Recognition of DivK by a nanobody

A site that mixes hydrocarbon with charge poses two problems at once: a binder must cover the nonpolar side chains while leaving the charged ones either water or a partner. On the archaeal polar-differentiation response regulator DivK, leucines and methionines lie among acidic residues, across helices, loops and a strand. All structures here are computed rather than measured, and each effect comes from comparing how the modelled interfaces rate.

Target sequence: MTQMYDNKEISENTKESMTRPKILVVEDNLLNMELVFDILKSLGFVVHGAINGEEAIKMVENEHYDLILMDIELPGKDGISAIRIIKSKPGYNDVPTIALTAFAMKGDREKFLAAGFDDYIAKPIDVPGFMKQMQKYKKS

Starting nanobody: QLQLVESGGGLVQAGGSMRLSCAASGTFYIPLAGWHRQAPGKQRELVAKISGGGTSYDDSVKGRFTISRDNTKNTVYLQMNSLKVEDTAVYYCAALPASYSDRIYWGQGTQVTVSS

Residues are numbered sequentially along each chain, without an antibody numbering scheme. Each design is compared with the parent sequence, meaning the best nanobody so far.

1. L96Y, in CDR3, ranks worse than the starting sequence. L96 rests against the target's M33, a pairing of two nonpolar side chains. With tyrosine the complex cannot be modelled reliably, so a poor fit of the larger, more polar ring is only an inference.

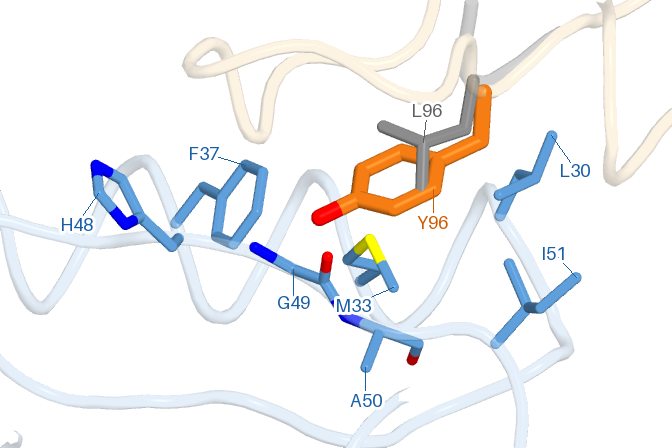
L96Y laid onto the parent pose, with the old side chain gray, the new one orange and target residues, including M33 and F37, blue. Each close-up shows one of several predicted models, with close polar atoms joined by dashes; only those that persist from model to model count as bonds in the text.

2. S99G, also in CDR3, is predicted to boost binding. Serine touches and hydrogen-bonds to the target's E55, whereas glycine has no lasting contact. Elsewhere, binder K49 gains a hydrogen bond to the backbone of target D28, so glycine's conformational freedom may let the nanobody settle differently. This design becomes the parent sequence.

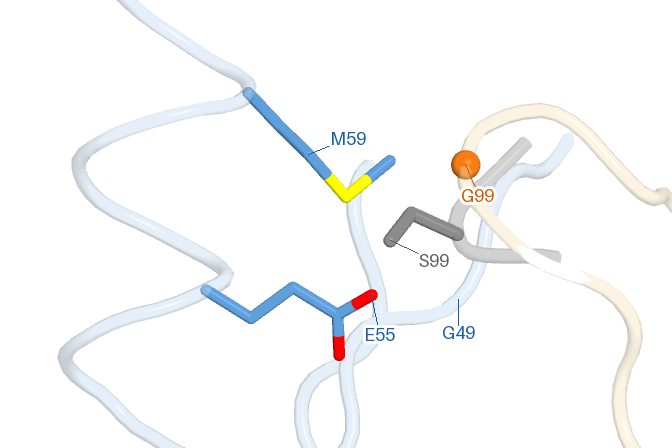
S99G beside target G49, E55 and M59.

3. The CDR1 mutation L32E ranks worse. Leucine lies against target D28, L30 and I51. Glutamate instead meets A50, I51 and E55 and hydrogen-bonds to the I51 backbone, but probably pays for approaching the like charge of E55. Binder H36 trades its contact with target L31 for a hydrogen bond to N29, binder L46 and S51 pick up contacts, and binder K49 loses its new hydrogen bond.

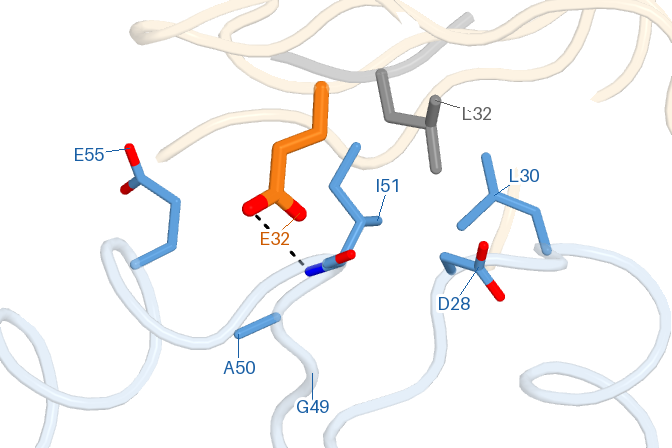
L32E among target D28, L30, A50, I51 and E55.

4. S101P is predicted to diminish binding. This CDR3 serine only grazes the target, while proline leans on target H48 and M59 and forms a main-chain hydrogen bond with target G49. However, binder L32 loses contact with target D28, suggesting that the local gain disturbs the fit elsewhere.

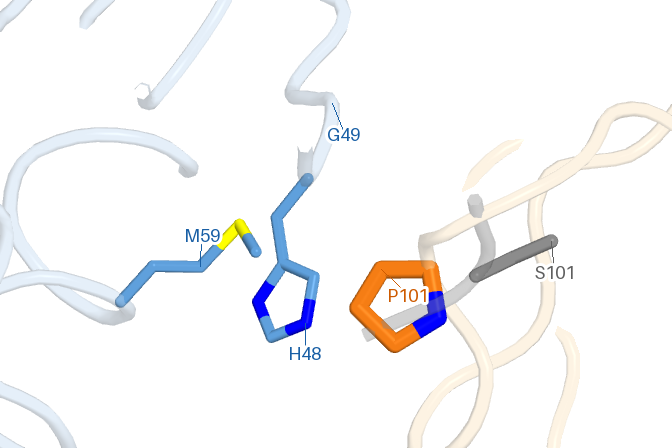
S101P with target H48, G49 and M59.

5. With D102M, in CDR3, the design ranks far worse. D102 sits against target V47 and hydrogen-bonds through its backbone to target K41. Methionine yields no dependable model; it is longer and lacks a negative charge that may suit the nearby lysine.

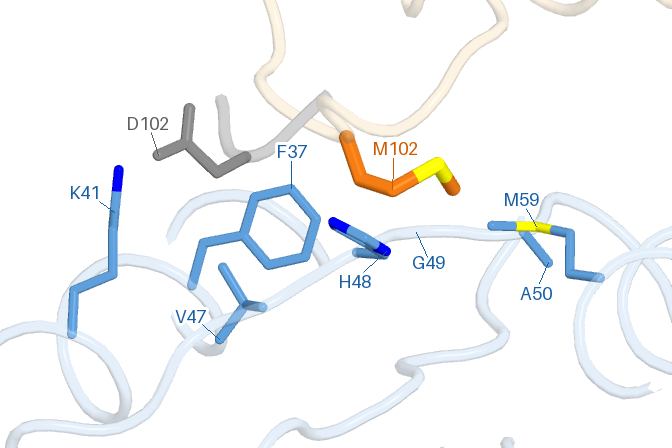
D102M overlaid on the parent pose near target F37, K41 and V47.

6. D102W is predicted to diminish binding sharply. The nanobody's placement becomes uncertain, and with it the contacts to target K41 and V47. A bulky indole is plausibly hard to accommodate where a short carboxylate fits.

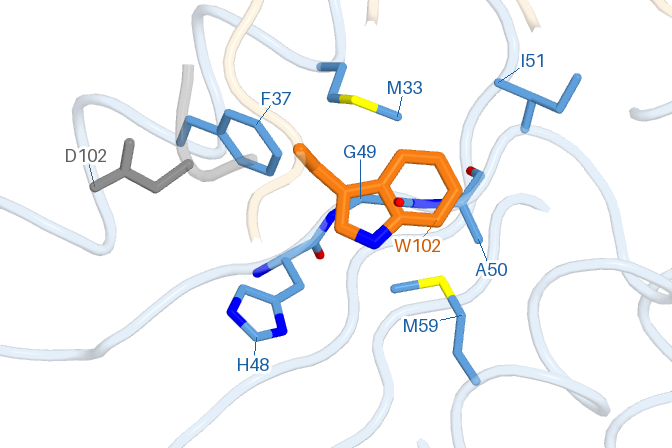
D102W overlaid on the parent pose near target M33, F37 and H48.

7. P31G, in CDR1, ranks worse than the parent sequence. Proline and glycine both merely brush target I51, so the contacts do not explain the difference.

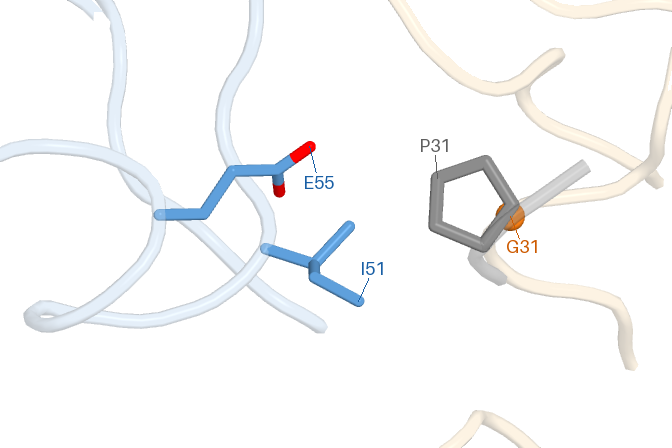
P31G beside target I51 and E55.

8. For D102F the ranking is far worse. No reliable arrangement replaces the aspartate's contacts with target K41 and V47. Like methionine and tryptophan, phenylalanine adds bulk and removes charge together, so either could be responsible.

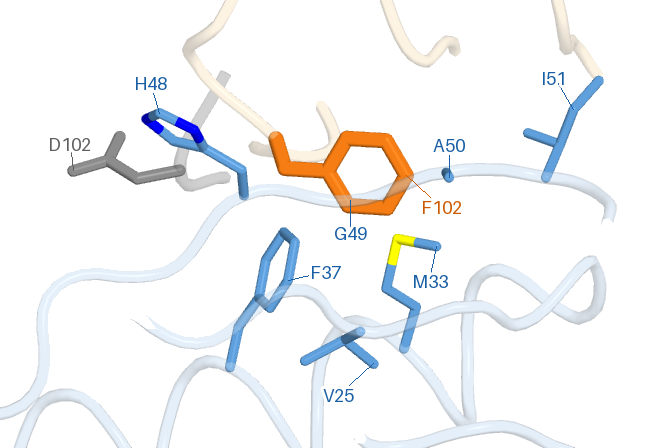
D102F overlaid on the parent pose near target M33, F37 and H48.

9. Y100F, in CDR3, is predicted to diminish binding greatly. Tyrosine lies against target H48 and M59, while the phenylalanine design cannot be placed with confidence. Only a hydroxyl is removed, and the parent's contacts do not account for so large an effect.

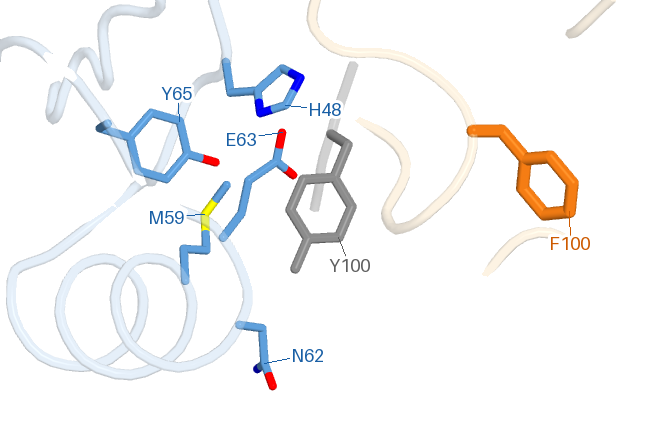
Y100F overlaid on the parent pose near target H48, M59 and E63.

10. D102E ranks worse. Glutamate keeps the charge and the backbone hydrogen bond to target K41, but gives up the contact with target V47. The penalty is milder than for the uncharged replacements, which suggests that both charge and length matter.

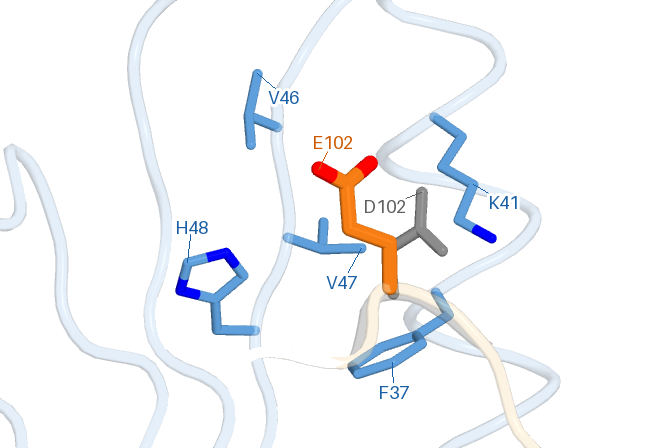
D102E with target F37, K41 and V47.

11. The CDR3 mutation A95K ranks far worse. Alanine makes only glancing contact with target L30, and lysine leaves the binding mode unresolved. A long, charged side chain may find neither room nor solvation here.

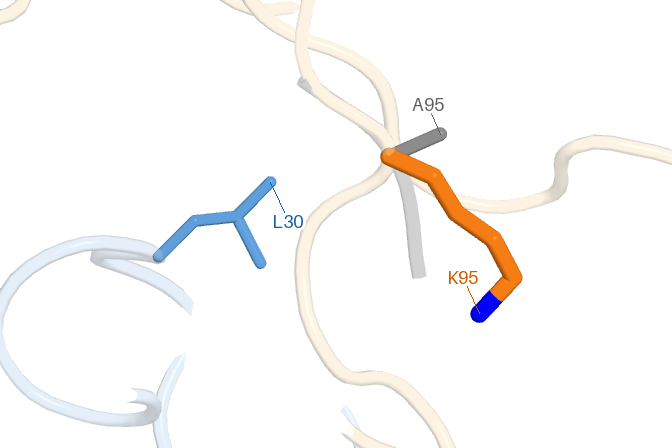
A95K overlaid on the parent pose near target L30.

12. L96N is predicted to diminish binding severely. Asparagine puts a polar amide where leucine meets target M33, and no trustworthy complex emerges. Together with the tyrosine result, this points to a preference for an aliphatic side chain of moderate size.

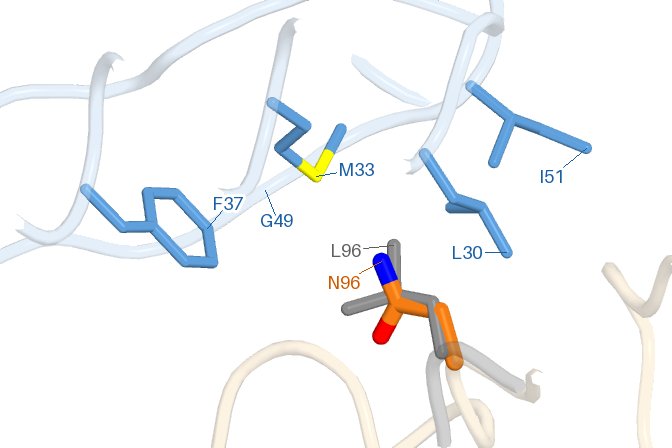
L96N overlaid on the parent pose near target L30, M33 and F37.

13. S101W gives a design that ranks far worse. Serine skims target F37, V47, H48 and G49, while the contacts of tryptophan cannot be assigned reliably. A lightly engaged position need not have space for a large ring.

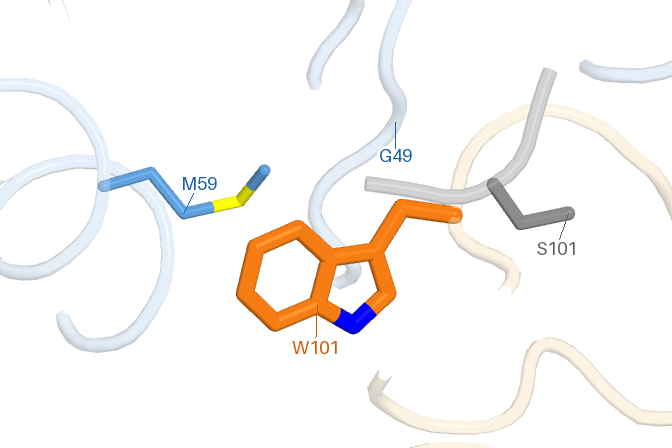
S101W with target G49 and M59.

14. P31K is predicted to boost binding greatly. Where proline scarcely reaches target I51, lysine lies along I51 and E55, forms a salt bridge with E55 and hydrogen-bonds to the backbone of target G49. Its hydrocarbon stem and charged tip appear to match both characters of this patch. The mutation joins S99G in the parent sequence.

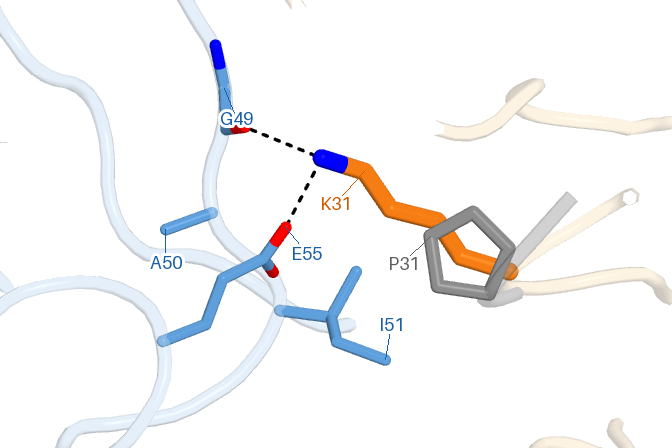
P31K among target G49, A50, I51 and E55.

15. Y100P leaves the ranking essentially unchanged and is not carried forward. Proline retains the contact with target H48 but loses M59. Tyrosine thus seems dispensable in this parent, despite the Y100F result. Binder K31 might compensate, or proline might suit the loop, and these designs cannot separate the two.

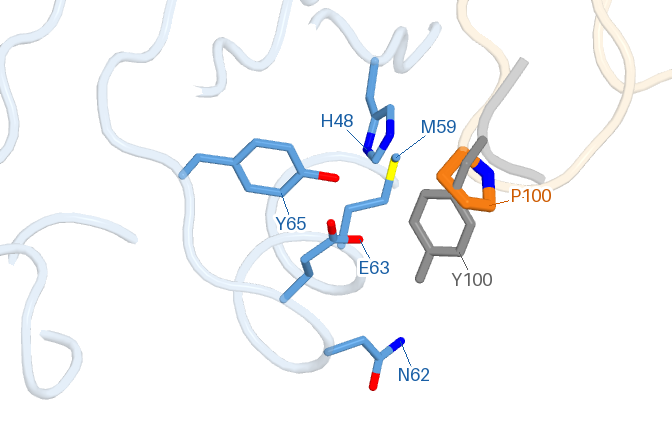
Y100P with target H48, M59 and E63.

16. D102Y ranks far worse. In place of aspartate's contacts with target K41 and V47 there is no well-defined interface. Even with binder K31 present, this position appears to resist a large, uncharged side chain.

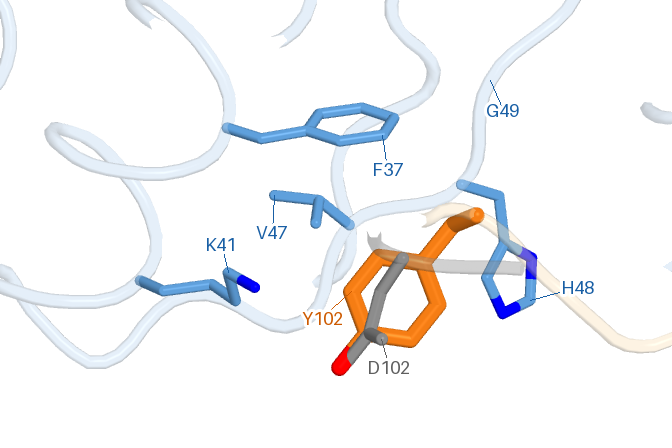
D102Y overlaid on the parent pose near target F37, K41 and V47.

17. In CDR2, K49Y is predicted to diminish binding steeply. Lysine holds target D28 by a salt bridge and by a hydrogen bond to its backbone. Tyrosine still touches D28 but makes neither interaction, so charge pairing probably matters more here than covering the surface.

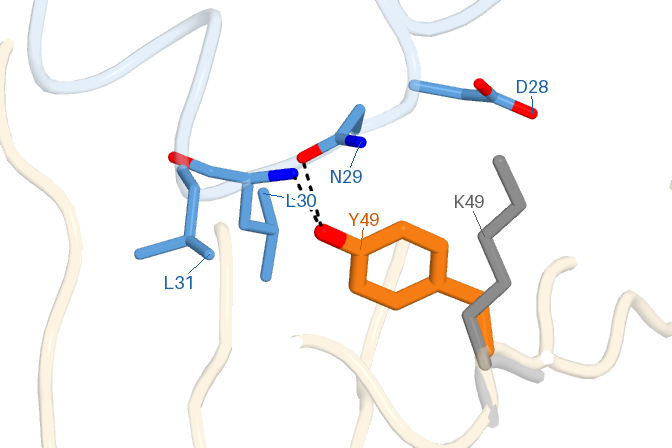
K49Y with target D28, N29, L30 and L31.

The best design of the series is P31K/S99G, which ranks far better than the starting nanobody and has a confidently predicted interface.

Final sequence: QLQLVESGGGLVQAGGSMRLSCAASGTFYIKLAGWHRQAPGKQRELVAKISGGGTSYDDSVKGRFTISRDNTKNTVYLQMNSLKVEDTAVYYCAALPAGYSDRIYWGQGTQVTVSS

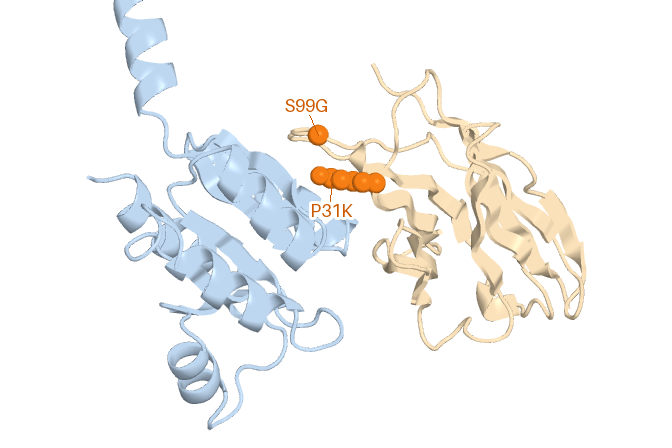
The whole final complex, with the target pale blue, the binder pale orange and the P31K/S99G positions as orange spheres.

Against this target, the predictions favor a nonpolar center accompanied by positive charges. Binder K31 and K49 pair with target E55 and D28 respectively, and each also hydrogen-bonds to the target backbone. The aliphatic binder residues L32, L96 and I104 together cover target L30, M33, F37 and I51. From the framework, H36 and W106 meet target L31, and W106 hydrogen-bonds to target E34, although neither these two nor I104 is varied here.

In CDR3, the predictions favor glycine at 99, aspartate at 102, and the small alanine and serine at 95 and 101. Position 100 accepts tyrosine or, alongside K31, proline, but phenylalanine fares poorly in the parent where it is tried. The other changes to avoid are an acid at binder position 32, tyrosine at 49, lysine at 95, polar replacements at 96, proline or tryptophan at 101, and large uncharged side chains at 102.